The target was a rubrerythrin diiron-binding domain-containing protein from Eubacteriales.

Target sequence: MDNKKGLVITNRDRVLRAWQNSTELVRDYQAYAHEIDDKELASLFAQYAEDEAFHASKLLELLL

Starting nanobody sequence: EVQLVESGGGVVQPGGSLRLSCAASGFSISPFKMYWYRQAAGIERELIASISQDGSTDYVDSVKGRFTISRDNSENTMYLQMNSLRAEDTGLYYCATYNIFDPRGDLVWGQGTLVTVSS

Computed backbone of the complex, before any changes:
């Protein structure tokens, strides 16, 4: 693992960015599942929201 | 609104059993690790058991073999089966989980359910 002063994207930075992106996806997928009339597509987004919530939960654990 | 509500506490004799429930509303517990804590009078809350999203469990030594944590995602509820209860198990029992949207890692707590083990 390279630790060069001042210009290094750290593994913590990667986890933080991933957590932020995952929480945004949770919100989007939940909204889509609520708004979409196509039952099969709405069900897909509801499942994806749960999957992404799991990812966000694991990433948050690493940031604490 | 995200909410956890514990129930099933009561008064029981040593050696007895109780089953606690933690019902969640405003969110699905399915993707999350869930926790039971307890608090005896004058003491900080202590973690006693946890159950991961996949059903994997972990216990502190003082309850291992006597308490069983479980979850029913279809009922959005977590449980704690408490057997062979002892006086030192007396306390307020809380369920908890992390709010994934809170970067501080603050726990969402229920209000607690009281367990009293007395002879």
């Amino acid at each position: 693992m390279d630790n060069k002063k001042g210009l290094v994207i750290t593994n913590r930075d990667r986890v933080l960015r991933a957590w932020q992106n995952s929480t945004e996806l949770v919100r989007d997928y939940q909204a889509y599942a609520h708004e979409i009339d196509d039952k099969e597509l709405a069900s897909l987004f509801a499942q994806y929201a749960e999957d992404e919530a799991f990812h966000a939960s694991k990433l948050l654990e690493l940031l604490l | 609104e995200v909410q956890l509500v514990e129930s099933g506490g009561g008064v029981v004799q040593p050696g007895g059993s109780l089953r606690l429930s933690c019902a969640a509303s405003g969110f699905s517990i399915s993707p999350f690790k869930m926790y039971w804590y307890r608090q005896a009078a004058g003491i900080e809350r202590e973690l006693i058991a946890s159950i991961s999203q996949d059903g994997s469990t972990d216990y502190v030594d003082s309850v291992k073999g006597r308490f069983t944590i479980s979850r029913d995602n279809s009922e959005n509820t977590m449980y704690l089966q408490m057997n062979s209860l002892r006086a030192e198990d007396t306390g307020l029992y809380y369920c908890a989980t992390y709010n994934i949207f809170d970067p501080r890692g603050d726990l969402v707590w229920g209000q607690g359910t009281l367990v009293t083990v007395s002879s």

All structures and binding outcomes here were computed, and none was checked by experiment.

The first round tried Q53->Y in the binder's CDR2, and predicted binding was weaker. A flexible amide became a bulky aromatic ring, but neither the starting design nor the variant could be placed reliably on the target, so no contact explained the decline.

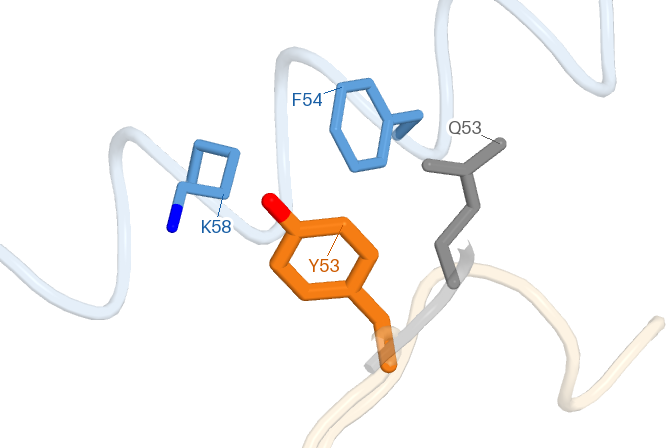
Q53->Y beside target F54 and K58, with the old side chain gray, the new one orange and target residues blue. Each close-up shows one of several predicted models, with close polar atoms joined by dashes; the discussion ignores those that don't recur across predictions.

F101->Y, in CDR3, left predicted binding about the same. The mutation added only a hydroxyl to the ring, and the nanobody's placement remained uncertain. The starting sequence stayed as the working design.

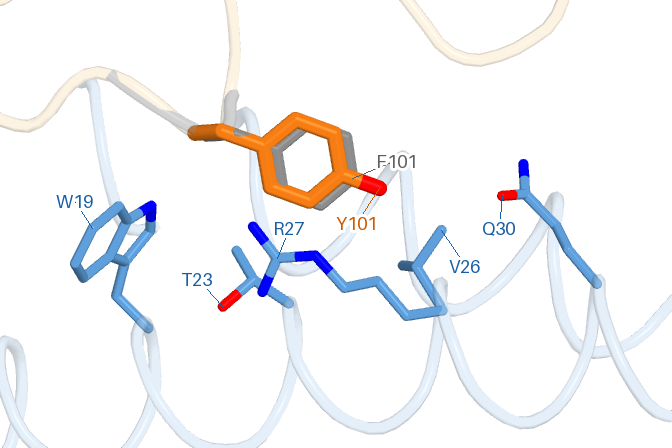
F101->Y with target W19, T23, V26, R27 and Q30.

Combining the two as Q53->L/F101->Y, this time with leucine at position 53, made the modelled interaction weaker. Again there was no dependable pose to inspect. Since F101->Y alone had been tolerated, suspicion fell on the loss of the binder's glutamine.

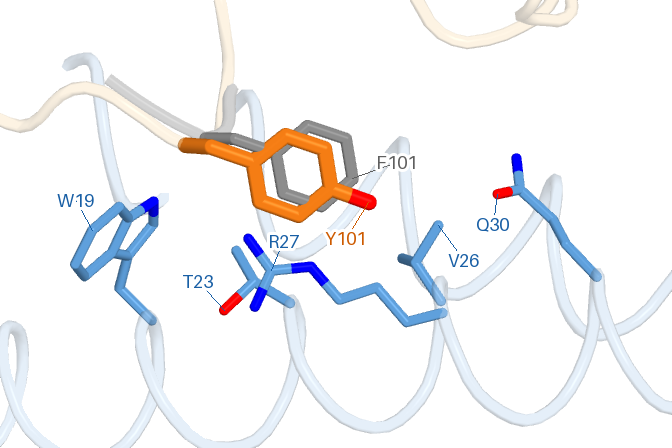
The F101->Y mutation of this pair, with target W19, T23, V26, R27 and Q30.

With P31->V in CDR1, the nanobody was far more likely to bind, by the model. A well-defined complex emerged, in which V31 rested against target A53 and its backbone hydrogen-bonded to target S57, both helical residues. Proline restricts the backbone and lacks an amide hydrogen, so replacing it may have let the loop settle against the helix. This variant became the working design.

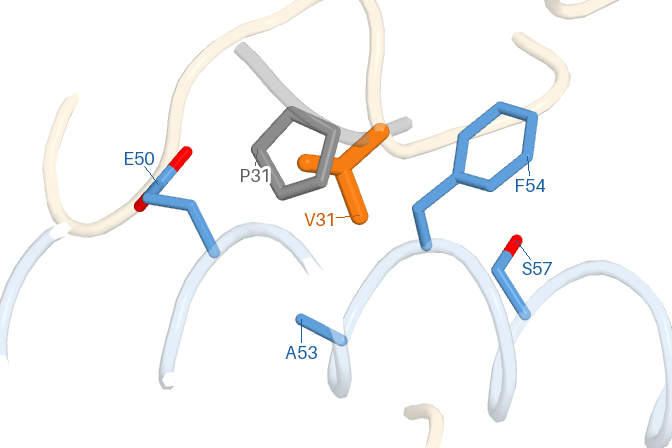
P31->V with target E50, A53, F54 and S57.

F27->M/I100->V, spanning CDR1 and CDR3, was predicted to be severely damaging. In the working design, binder F27 lay against target V26, Q30 and A53, while binder I100 contacted target A53, A56 and S57 and made a backbone hydrogen bond to target W19. The variant had no reliable pose. Trimming both hydrophobic side chains plausibly left this surface poorly filled, though the round could not separate their effects.

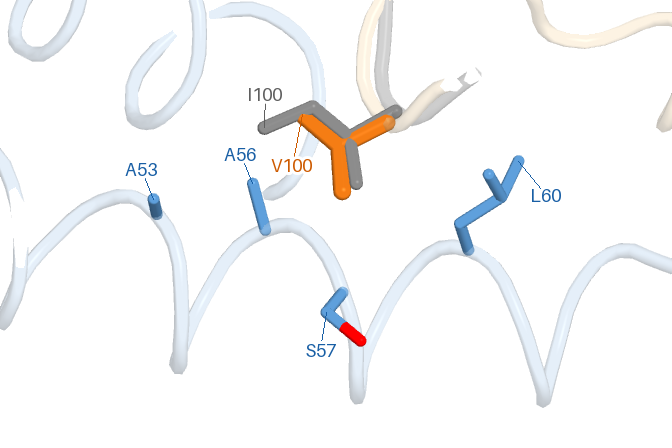
The I100->V mutation of this pair, with target A53, A56, S57 and L60.

Predicted binding was much weaker with K33->Y/Q53->W. Binder K33 had touched target E61, and binder Q53 had leaned on target F54 and K58 while hydrogen-bonding to S57 and E61. With aromatic rings in their place, the complex was no longer well defined. These polar and charged target residues probably suited flexible, polar partners better.

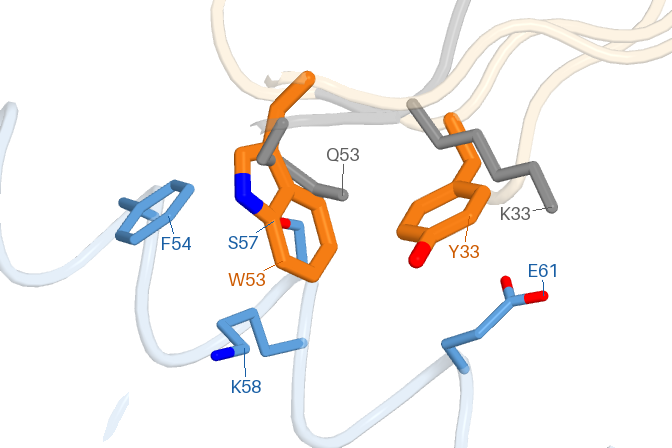
K33->Y/Q53->W with target F54, S57, K58 and E61.

I100->Q made the nanobody far less likely to bind, by the model, and left it without a convincing placement. Isoleucine had covered the small side chains of target A53, A56 and S57. Glutamine could in principle keep the backbone hydrogen bond to target W19, so the likelier problem was burying a polar amide on a largely nonpolar patch.

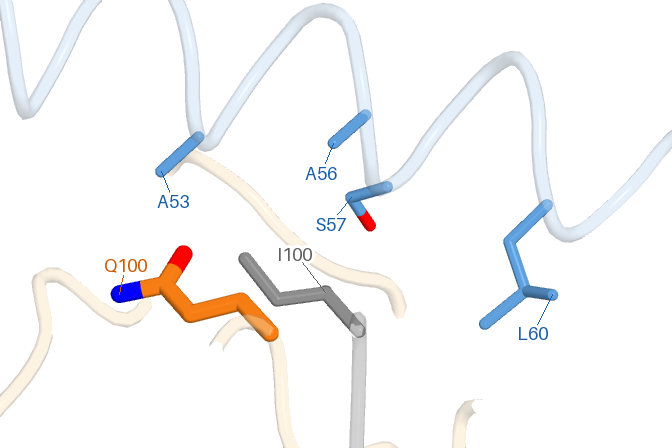
I100->Q laid onto the working design's pose, with target A53, A56, S57 and L60.

The modelled interaction also got much weaker with K33->H alone. Lysine had reached target E61, whereas the histidine variant yielded no trustworthy pose. Histidine is shorter and mostly uncharged, so it may have been a poor partner for the glutamate, or its ring may have fitted badly in the binder.

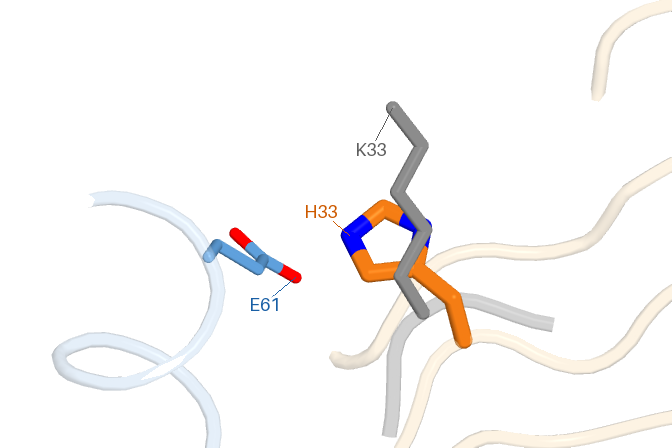
K33->H with target E61.

Next came F32->V in CDR1, which was predicted to be damaging. Both side chains only grazed target S57, but contacts shifted nearby: binder V31 gained target E50 and F54, while binder F27 lost target V26, Q30 and A53. Position 32 therefore seemed to shape the loop, with the small, branched valine perhaps unable to hold F27 in place.

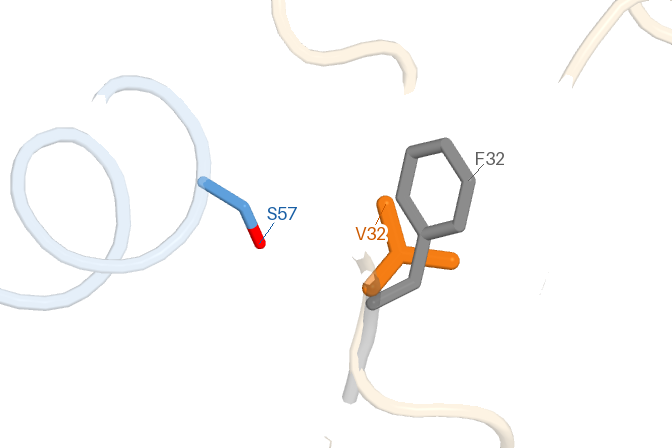
F32->V with target S57.

F27->M/P103->W was predicted to be tolerated, with no clear gain. Methionine kept the contact with target A53 but lost those with V26 and Q30, and tryptophan in CDR3 met target W19 as proline had. The pair was not carried forward. It did suggest that I100->V had been the main liability in F27->M/I100->V, unless W103 was compensating for M27 here.

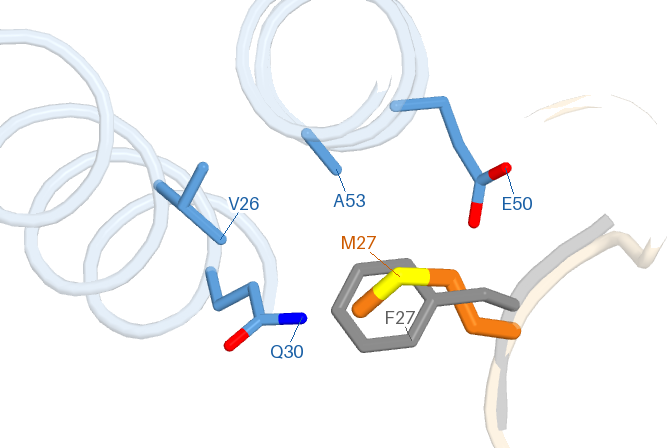
The F27->M mutation of this pair, with target V26, Q30, E50 and A53.

After Y98->P/D106->T, both in CDR3, the modelled interaction got stronger. The contacts did not explain this. Binder Y98 had lain against target L60 and L64, whereas proline merely brushed L60, and neither residue at position 106 engaged the target steadily. Binder K33 also lost its contact with target E61, which evidently was dispensable. Proline may have stiffened the loop in a useful shape, or removing a negative charge may have helped. Both mutations entered the working design, their separate contributions unknown.

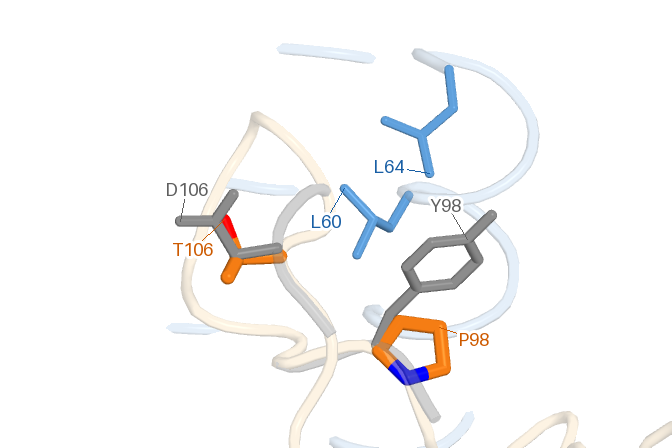
Y98->P/D106->T with target L60 and L64.

On this new background, V31->I left predicted binding essentially unchanged. Isoleucine retained the contact with target A53 and the backbone hydrogen bond to S57, and its extra carbon reached target E50 and F54. Touching more surface brought no evident benefit, so valine stayed.

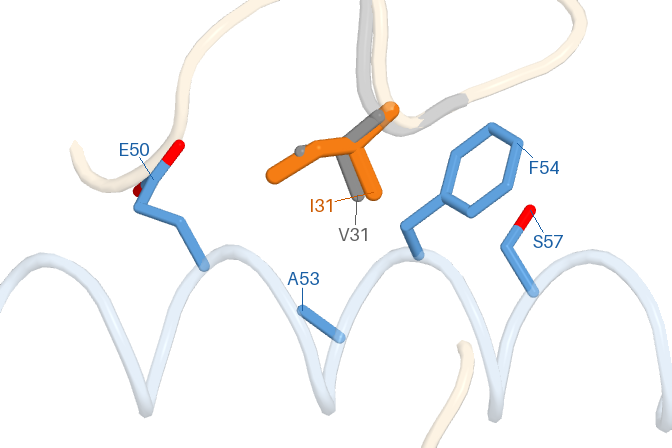
V31->I with target E50, A53, F54 and S57.

I100->E was predicted to be highly damaging. Where isoleucine had fitted against target A53, A56 and S57, the glutamate variant had no credible pose. Burying a charge there would be costly, and together with the glutamine and valine variants, this pointed to a need for both hydrophobicity and sufficient size.

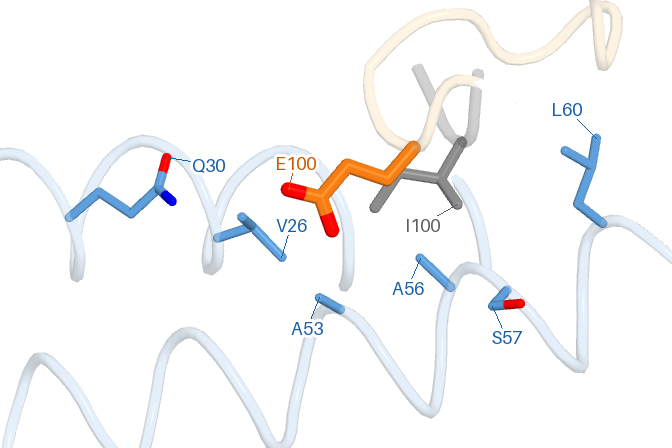
I100->E laid onto the working design's pose, with target V26, Q30, A53, A56, S57 and L60.

With F32->L, predicted binding was stronger. Leucine, like phenylalanine, hardly reached target S57, but neighbouring binder V31 gained a contact with target F54. That contact had also appeared with F32->V, so it was unlikely to be the whole explanation. Leucine is longer than valine and may have adjusted the loop while still supporting binder F27, whose contacts survived. The mutation joined the working design.

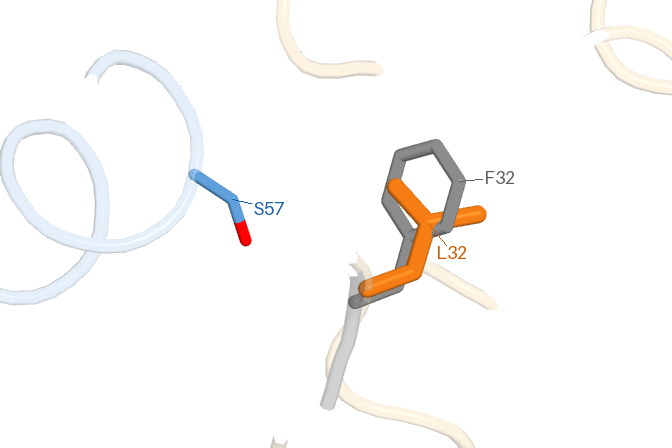
F32->L with target S57.

P98->I made the nanobody less likely to bind, by the model. Isoleucine sat more firmly on target L60 than proline had, and binder V31 gained target E50, but binder Q53 lost its contact with target K58. As with tyrosine earlier, closer contact with L60 brought no apparent advantage, suggesting that proline's effect on loop shape mattered more. P98 was kept.

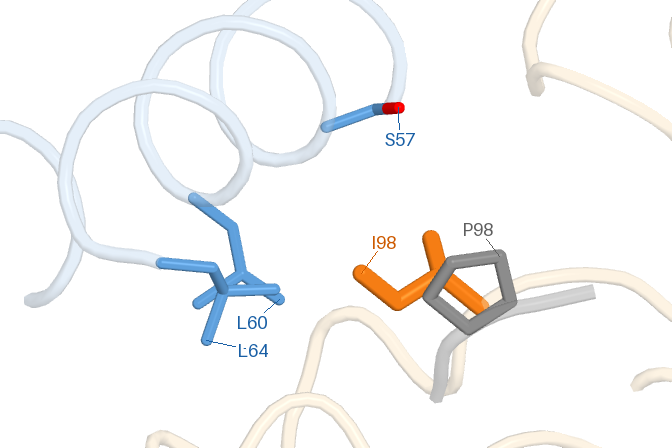
P98->I with target S57, L60 and L64.

The modelled interaction got far weaker with D102->L in CDR3. Aspartate and leucine both only skimmed target W19 and L60, so direct contacts offered no explanation. The aspartate may have stabilized the turn carrying binder I100, F101 and P103, or simply suited a position exposed to water.

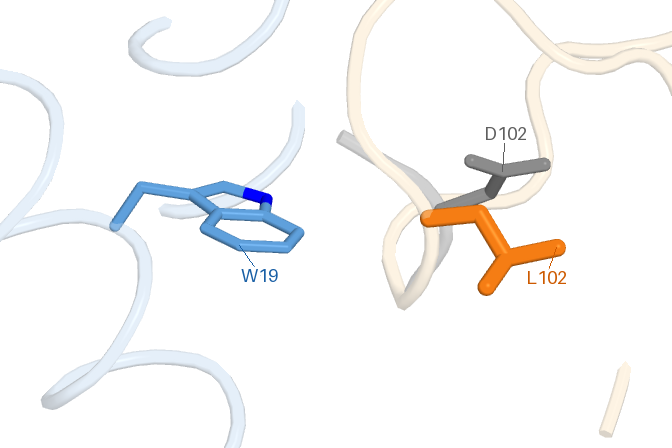
D102->L with target W19.

The best design overall carried P31->V/F32->L/Y98->P/D106->T, and its predicted binding was far stronger than that of the starting nanobody.

Final sequence: EVQLVESGGGVVQPGGSLRLSCAASGFSISVLKMYWYRQAAGIERELIASISQDGSTDYVDSVKGRFTISRDNSENTMYLQMNSLRAEDTGLYYCATPNIFDPRGTLVWGQGTLVTVSS

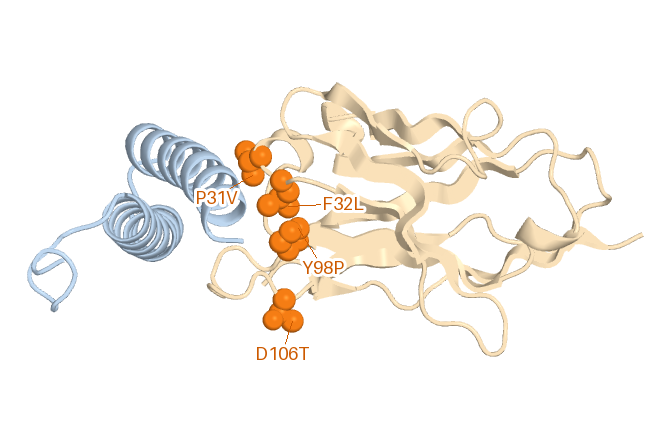
The whole final complex, with the target pale blue, the binder pale orange and the side chains that differ from the start as orange spheres.

Taken together, the predictions favored a binder that covered the target's helical surface with hydrophobic side chains, supported by hydrogen bonds. In CDR1, F27 lay on target V26, Q30 and A53, and S28 hydrogen-bonded to target E50. Position 31 called for valine or isoleucine over target A53 and F54, with its backbone bonded to S57. In CDR2, glutamine was preferred at position 53, where it met target F54 and K58 and hydrogen-bonded to S57 and E61. In CDR3, isoleucine at position 100 covered target A53, A56 and S57, an aromatic ring at 101 lay on target T23, V26 and R27, and P103 met target W19.

Around these contacts, the models favored leucine at binder position 32, lysine at 33, proline at 98 and aspartate at 102, probably in part for their effects on loop shape. They argued against proline at 31, valine at 32, rings at 33, aromatic or aliphatic replacements at 53, polar, charged or probably smaller residues at 100, and leucine at 102. Extra contact with the target was not by itself a reliable sign of stronger predicted binding.